A leucine on one of the target's helices lies at the heart of this site, with two methionines further along the same helix and charged residues around the edges. The target is a response regulator transcription factor, or possibly one domain of it, from unclassified Candidatus Saccharibacteria. The binder is a 63-residue minibinder that meets it with two helices. Every structure and binding effect described here is computed, and none is measured.

Target sequence: MRISIIEDDQLISQMYRMKLESEGYDVDIADNGMNGIEMVTQTKPDLIILDYSLPDIDGSAVLREVRRNGSAKTTPVIVLTNMDSEEVAKELSKWNIYDYIVKVDLTPREVIARIKQALADHAKTTDKH

Starting binder sequence: PPNDEDIRMVAAFLREMIADLKSGKKSERLKEKIKEFIELVKKNGAEDSEEVRELIKILEALI

Backbone model:
Amino acid sequence: MRISIIEDDQLISQMYRMKLESEGYDVDIADNGMNGIEMVTQTKPDLIILDYSLPDIDGSAVLREVRRNGSAKTTPVIVLTNMDSEEVAKELSKWNIYDYIVKVDLTPREVIARIKQALADHAKTTDKH
Amino acid sequence: PPNDEDIRMVAAFLREMIADLKSGKKSERLKEKIKEFIELVKKNGAEDSEEVRELIKILEALI
């Protein structure tokens, strides 16, 4: 399975790459929103980890584009961000996110568990057919 | 430089790596990746945190 990480902080993106690769996932990383959209379009990941605070455009713009252009219409999205805002979480939920995680609320191991659960839940929706 | 929230997540990650190494989850590939991550932590100034510095020392002794 392939996971896209859209995160501008190298420490955060690399630590999640290390954990996810150790679990057997293929990982692609983009360090800004526009490159993130291109990466999702090209790689068609099974899950997207998305930061809201990106240097060029915000995560809501990224999410809207990948849902709208069909590259990730039903792909589970986990928002992982320092932005603790109910208003932002509500905005992103309009575009069908699996979860909104404020970085301080979960350990990296707990975030990995959420990712695995999201993939398992998504597989159930495709296997029912 | 990383903010306080990112530093806390980095520290939690380092503690998890230490626990994995102590539990016997060791490979040359894992050790190599940990060395690369330690260099990235130093490059990004995350060692301003005393906790991160101490965790790195522990990790270096294990690899």

All mutations are in the binder. Each mutant is made from, and compared with, the working design, meaning the best design up to that point.

Is Leu40 to Gly worth making?

Prediction: Probably not; binding is expected to fall. From the binder's second helix, Leu40 rests against the target's Gln10, Leu11 and Gln14. Glycine only grazes Leu11, and the binder's Met9 also loses touch with the target's Pro108. Removing the side chain likely leaves a nonpolar patch uncovered. Leu40 stays.

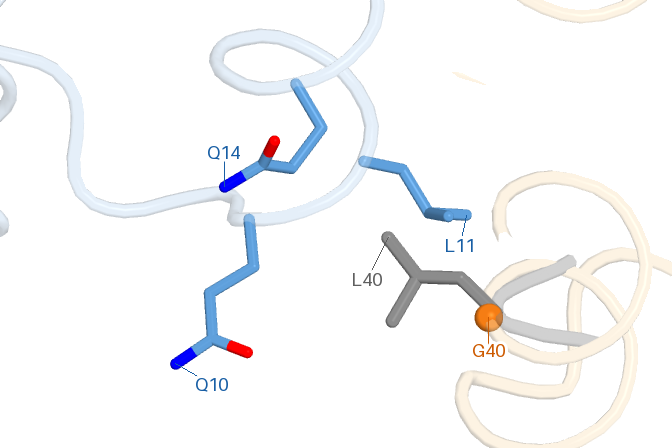
Leu40 to Gly beside the target's Gln10, Leu11 and Gln14, with the old side chain in gray, the new one in orange and target residues in blue. Each close-up shows one of several predicted models, with close polar atoms joined by dashes; the discussion ignores those that don't recur across predictions.

How does Val10 to Ile compare with the working design in affinity?

Prediction: It matches it closely. Valine and isoleucine at this first-helix position both lean on the target's Leu11. The extra carbon finds no new partner, and Val10 is retained.

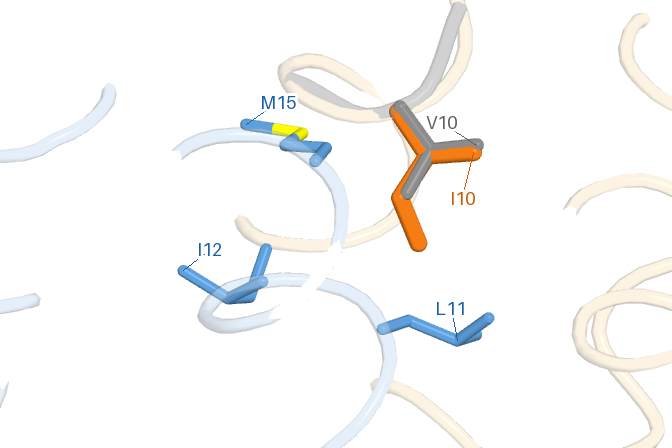
Val10 to Ile with the target's Leu11, Ile12 and Met15.

How does Met17 to Arg change affinity for the target?

Prediction: It probably lowers it sharply. Met17, in the first helix, has no consistent target contact, yet the arginine mutant cannot be placed reliably on the target, so contacts do not explain the loss. A positive charge near the target's Met18 and Lys19 may be unwelcome, or the binder's own packing may suffer. Met17 stays.

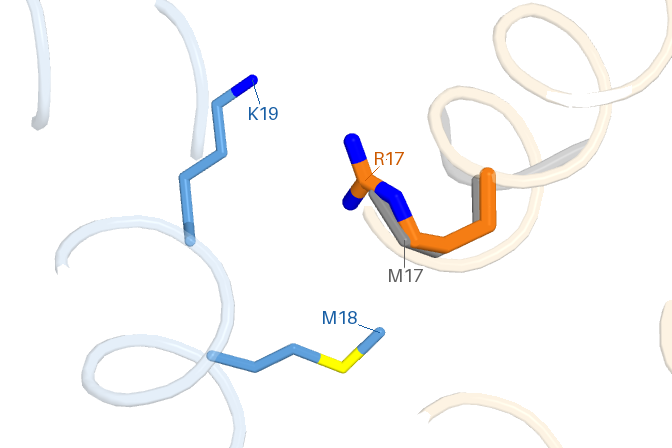
Met17 to Arg near the target's Met18 and Lys19.

Would Glu16 to Ala hurt how the binder sticks?

Prediction: Yes, it is expected to hurt badly. Glu16, in the first helix, forms a salt bridge with the target's Lys19, hydrogen-bonds to the backbone of Arg109 and lies against Pro108. Alanine has neither the charge nor the reach for those polar bonds, which may be why no dependable complex emerges. Glu16 is kept.

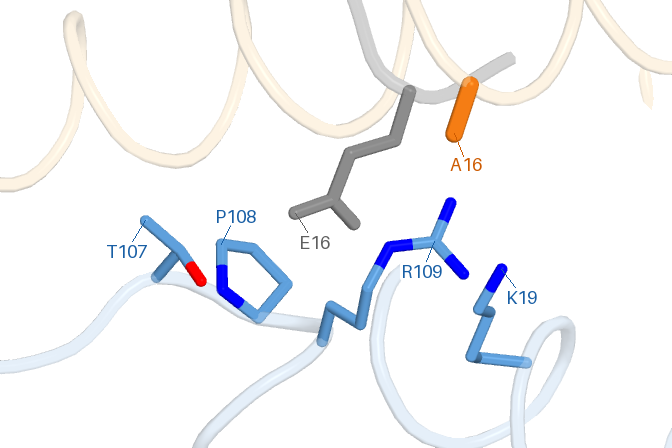
Glu16 to Ala with the target's Lys19, Thr107, Pro108 and Arg109.

Does Leu40 to Val give a better, worse or equivalent binder?

Prediction: A worse binder. Valine still meets the target's Leu11 and Gln14 but no longer reaches Gln10. Elsewhere, the binder's Phe13 and Lys33 pick up contacts, while its Asp6 loses a hydrogen bond to the target's Asn82. Together with the glycine result, this suggests that leucine's length matters, and Leu40 remains.

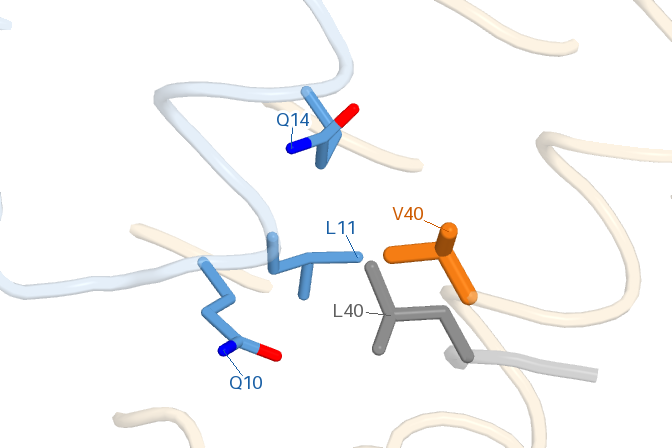
Leu40 to Val beside the target's Gln10, Leu11 and Gln14.

Are Phe13 to Lys, Lys33 to Leu and Val41 to Ile together likely to make the binder stickier?

Prediction: No, likely far less sticky. In the working design, Phe13 of the first helix covers the target's Met15, Met18 and Lys19. On the second helix, Lys33 pairs with the target's Glu21 and Val41 touches Leu11. The mutant has no trustworthy binding position, and this comparison alone cannot assign the blame. None of the mutations is kept.

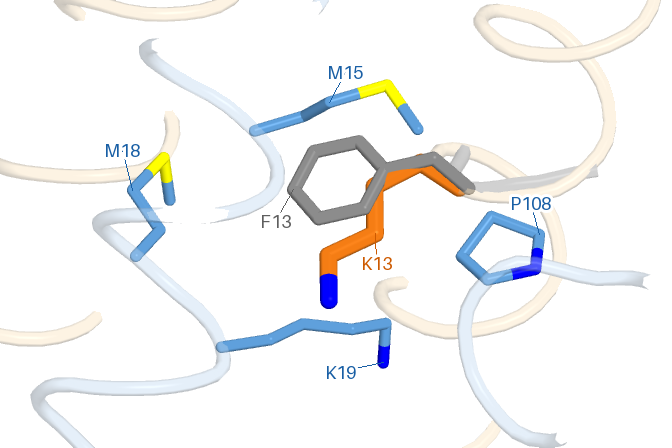
Phe13 to Lys, with the mutant overlaid on the earlier design's pose, near the target's Met15, Met18, Lys19 and Pro108.

Is Phe13 to Lys worth making on its own?

Prediction: Probably not; binding is expected to fall steeply. Again the binder finds no convincing placement, so this mutation is enough to account for the previous result. It would put a positive charge against the target's nonpolar Met15 and Met18 and near the like-charged Lys19, a plausible cause. The working design is unchanged.

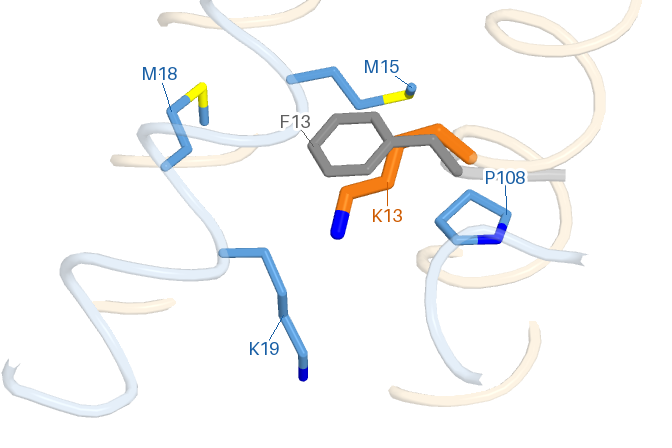
Phe13 to Lys with the target's Met15, Met18, Lys19 and Pro108.

How does the Asp6 to Asn mutant compare with the working design?

Prediction: It outperforms it by a wide margin. Asp6, early in the first helix, forms a salt bridge with the target's Lys103 and a hydrogen bond to Asn82, but sits close to the negatively charged Asp9. Asparagine hydrogen-bonds to Asp9, Asn82 and Lys103 and stays against Ile12. Turning a repulsion into a hydrogen bond apparently outweighs the lost salt bridge. Asn6 joins the working design.

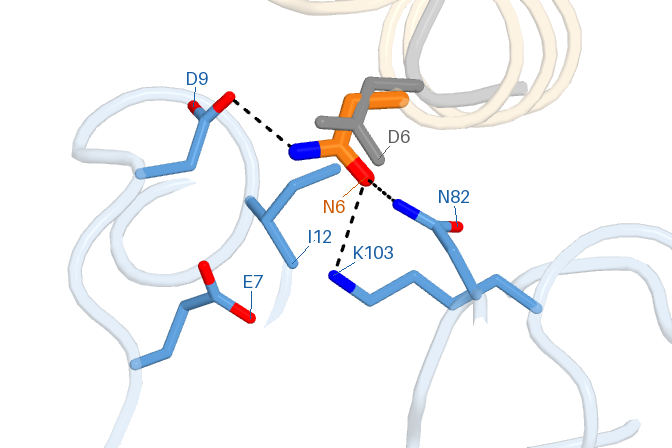
Asp6 to Asn among the target's Glu7, Asp9, Ile12, Asn82 and Lys103.

What does Glu16 to Met do to affinity?

Prediction: It probably lowers it greatly. Methionine lies against the target's Lys19, Pro108 and Arg109, with a backbone hydrogen bond to Arg109, but cannot form a salt bridge. The binder's Asp20 pairs with Lys19 instead, while its Glu5 and Asn6 lose their contacts with the target's Asn82. Since both alanine and methionine fare poorly, the carboxylate seems to matter more than bulk. Glu16 stays.

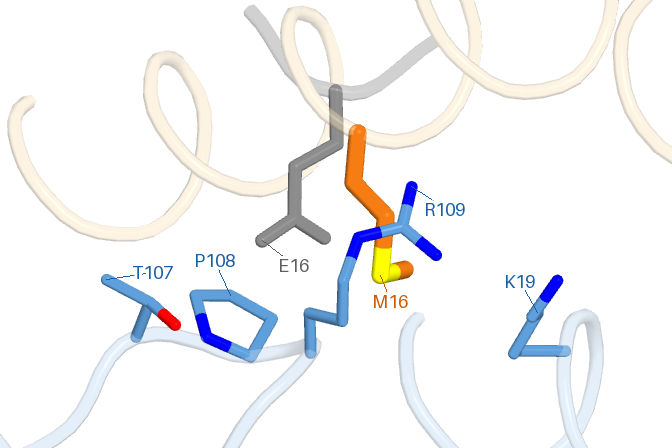
Glu16 to Met with the target's Lys19, Thr107, Pro108 and Arg109.

Would Glu5 to His, Phe13 to Tyr and Asp20 to Gln together hurt binding?

Prediction: Yes, a large loss is expected. Along the first helix, His5 keeps glutamate's contacts with the target's Asn82 and Val104 and adds a hydrogen bond to the Asn82 backbone. However, Tyr13 misses the target's Met18, and Gln20 gives up the salt bridge to Arg109. The binder's Asn6, Phe37 and Leu40 also shed contacts. No single cause can be picked out, and the set is dropped.

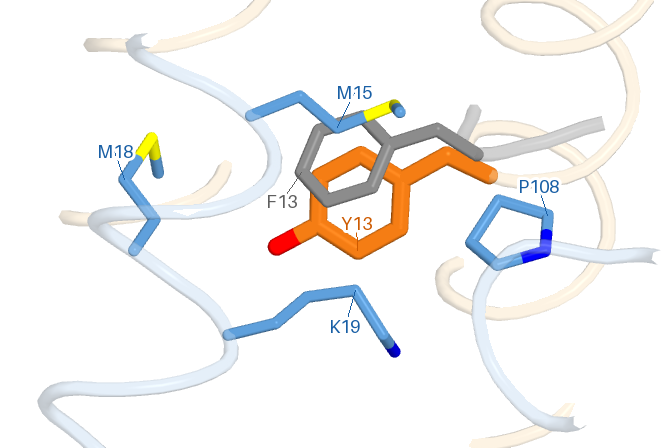
Phe13 to Tyr with the target's Met15, Met18, Lys19 and Pro108.

Do Glu16 to His, Ile34 to Thr and Leu40 to Val give a better, worse or equivalent binder?

Prediction: A much worse binder. No reliable complex is obtained. The mutant removes the glutamate that pairs with the target's Lys19, shortens Leu40, and makes position 34, which only brushes the target's Met18 from the second helix, more polar. Earlier mutants make positions 16 and 40 suspects, but the effects are not separated here. None is carried forward.

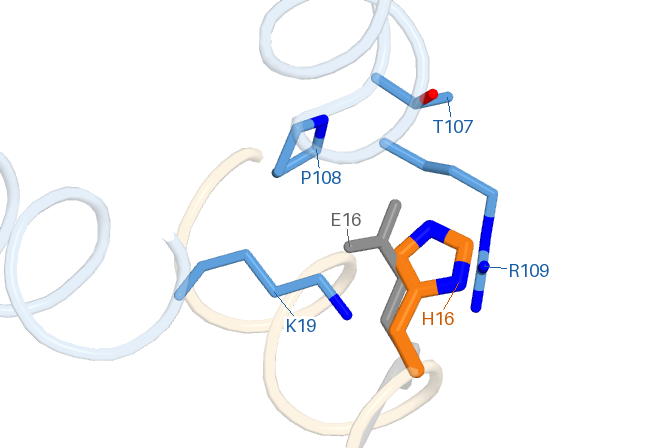
Glu16 to His with the target's Lys19, Thr107, Pro108 and Arg109.

Are Pro2 to Thr, Phe37 to Tyr and Asn44 to Lys likely to make the binder stickier?

Prediction: Yes, likely stickier. In the binder's opening loop, Pro2 hardly reaches the target's Asp9 and Leu11, whereas threonine settles against both and hydrogen-bonds to Asp9. On the second helix, Tyr37 keeps the ring's contacts with the target's Leu11, Gln14, Met15 and Met18 and adds a hydrogen bond to the Leu11 backbone. Lys44 stays on Leu11 and extends to hydrogen-bond with Gln10. Any of these could contribute, and all enter the working design.

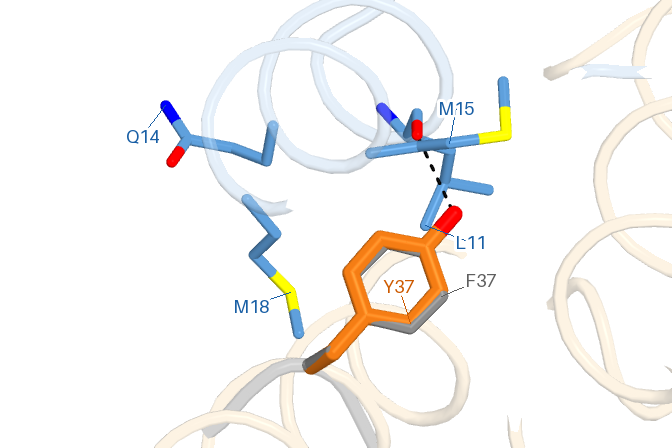
Phe37 to Tyr against the target's Leu11, Gln14, Met15 and Met18.

Is it worth changing Tyr37 back to Phe?

Prediction: Not for binding; no change is expected. Phenylalanine loses the hydrogen bond to the backbone of the target's Leu11 but covers the same residues. The hydroxyl seems to add little, which points to Thr2, Lys44 or both as the source of the previous gain. Tyr37 stays.

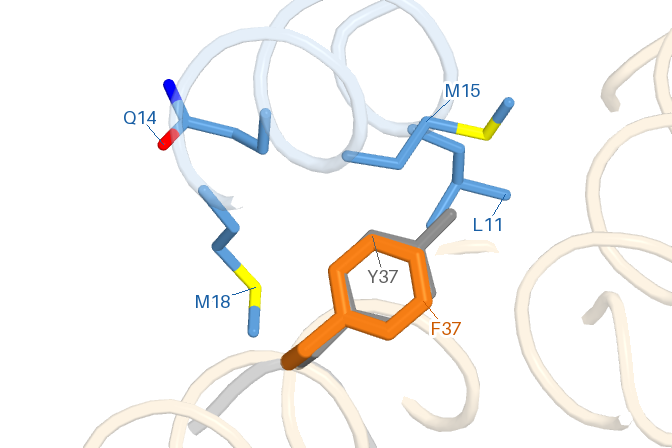
Tyr37 to Phe against the target's Leu11, Gln14, Met15 and Met18.

How does Phe13 to Gly compare with the working design in affinity?

Prediction: It outperforms it. The ring's contacts with the target's Met15, Met18 and Lys19 give way to a glancing touch on Met15 and Pro108, while the binder's Met17 and Lys33 now settle against Met18. Removing the ring may let these neighbours fit more closely, though the contacts do not establish this. If so, lysine's trouble here was what it added, and the ring itself is dispensable. Gly13 is adopted.

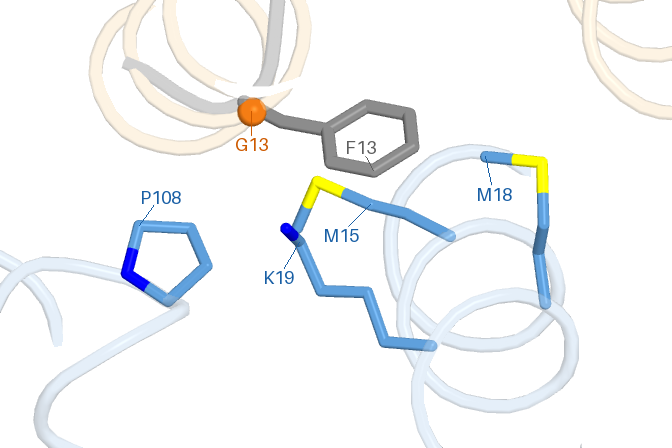
Phe13 to Gly with the target's Met15, Met18, Lys19 and Pro108.

How does Asp20 to Glu change affinity?

Prediction: It probably leaves it unchanged. Asp20, late in the first helix, forms a salt bridge with the target's Arg109, whereas the longer glutamate holds no lasting contact. That pairing appears to contribute little, perhaps because it lies at the rim of the site. Asp20 is retained.

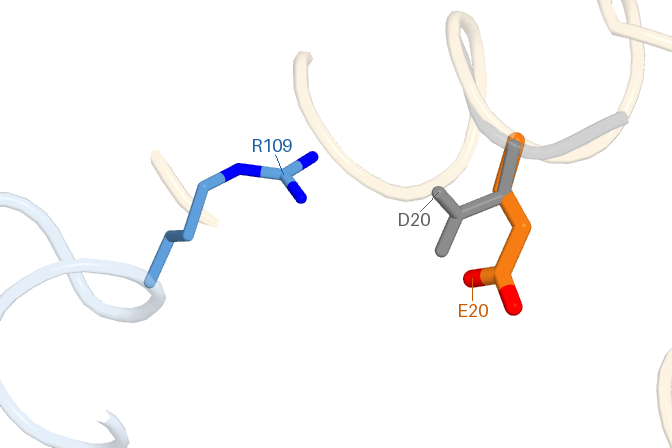
Asp20 to Glu near the target's Arg109.

Would Glu5 to Gln hurt how the binder sticks?

Prediction: No, likely no real effect. Glutamine rests on the target's Asn82 and Val104 just as glutamate does, suggesting that this contact does not depend on charge. Glu5 stays.

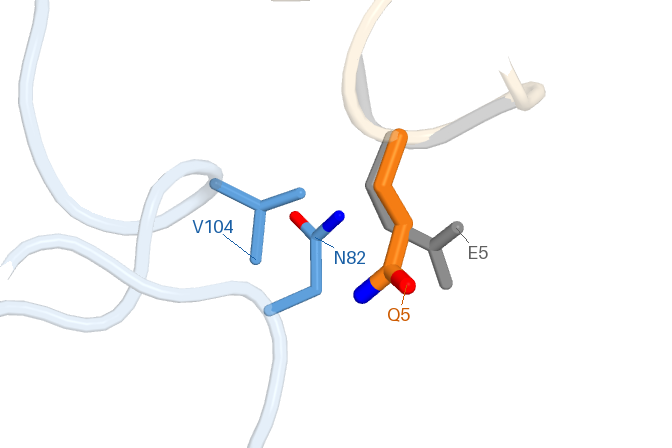
Glu5 to Gln beside the target's Asn82 and Val104.

Do Asn6 to Gly, Met9 to Gln and Leu40 to Pro give a better, worse or equivalent binder?

Prediction: A far worse binder. Gly6 forfeits the hydrogen bonds to the target's Asp9, Asn82 and Lys103. Gln9, in the first helix, gains a hydrogen bond to the target's Tyr16 and a contact with Pro108 but leaves Met15. Pro40 has no lasting target contact and may distort the second helix. The damage cannot be apportioned, and the set is discarded.

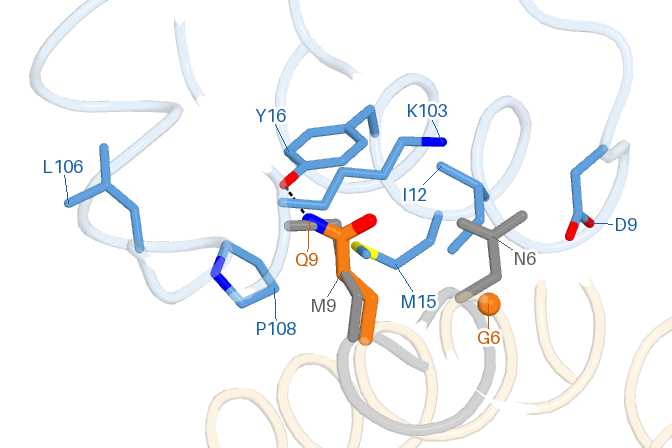
Met9 to Gln and Asn6 to Gly with the target's Asp9, Ile12, Met15, Tyr16, Lys103 and Pro108.

With Gly13 in place, is Tyr37 to Phe likely to make the binder stickier?

Prediction: No, likely unchanged. Both rings lie on the target's Leu11, Gln14 and Met15, and losing the hydrogen bond to the Leu11 backbone again has no evident cost. Tyr37 remains.

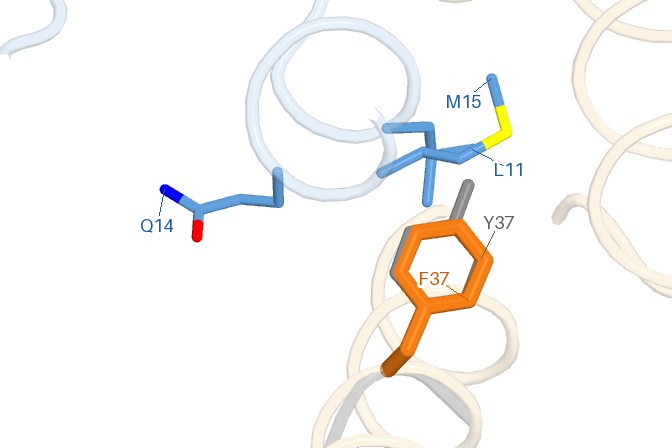
Tyr37 to Phe against the target's Leu11, Gln14 and Met15.

Is Glu5 to Leu worth making?

Prediction: Not for binding; little change is expected. Leucine keeps the contacts with the target's Asn82 and Val104, although the binder's Asn3 loses its hydrogen bond to Asn82. Position 5 appears to accept acidic, neutral polar and nonpolar side chains. Glu5 is kept.

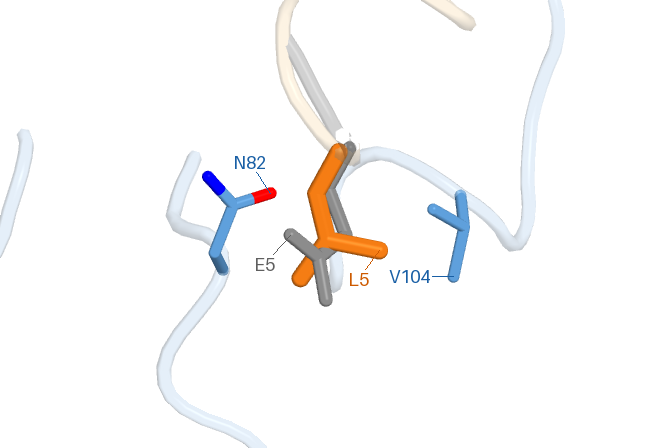
Glu5 to Leu beside the target's Asn82 and Val104.

The best design overall carries Pro2 to Thr, Asp6 to Asn, Phe13 to Gly, Phe37 to Tyr and Asn44 to Lys. It is predicted to bind far better than the starting design, and its interface is modelled with confidence.

Final binder sequence: PTNDENIRMVAAGLREMIADLKSGKKSERLKEKIKEYIELVKKKGAEDSEEVRELIKILEALI

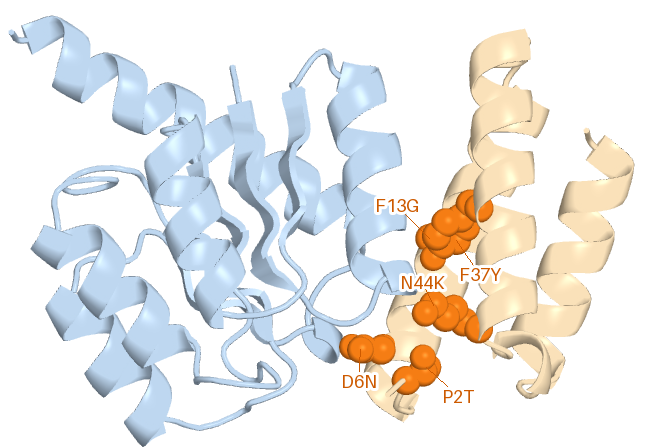
The final complex, with the target in pale blue, the binder in pale orange and side chains that differ from the start as orange spheres.

The predictions favor nonpolar cover for the target's Leu11 and Met15, with well-matched polar groups on either side. The binder's position 6 does best with a neutral amide that can hydrogen-bond among the target's Asp9, Asn82 and Lys103. Position 16 needs glutamate, among the residues tried, facing the target's Lys19 and the Arg109 backbone. Position 40 prefers a full-length leucine, and either aromatic ring serves at 37. Glycine is favored over phenylalanine at 13, with the binder's Met17 and Lys33 covering the target's Met18.

The binder's Met9 sits against the target's Ile12, Met15, Tyr16 and Lys103, but is never tested alone. Thr2 and Lys44 are favored only as part of a group, and of those two only Lys44 keeps a clear contact in the final model. Positions 5, 10 and 20 tolerate the single substitutions tried. The predictions argue against an acid at binder position 6, a positive charge at 13 or 17, loss of the carboxylate at 16, and a shorter side chain at 40.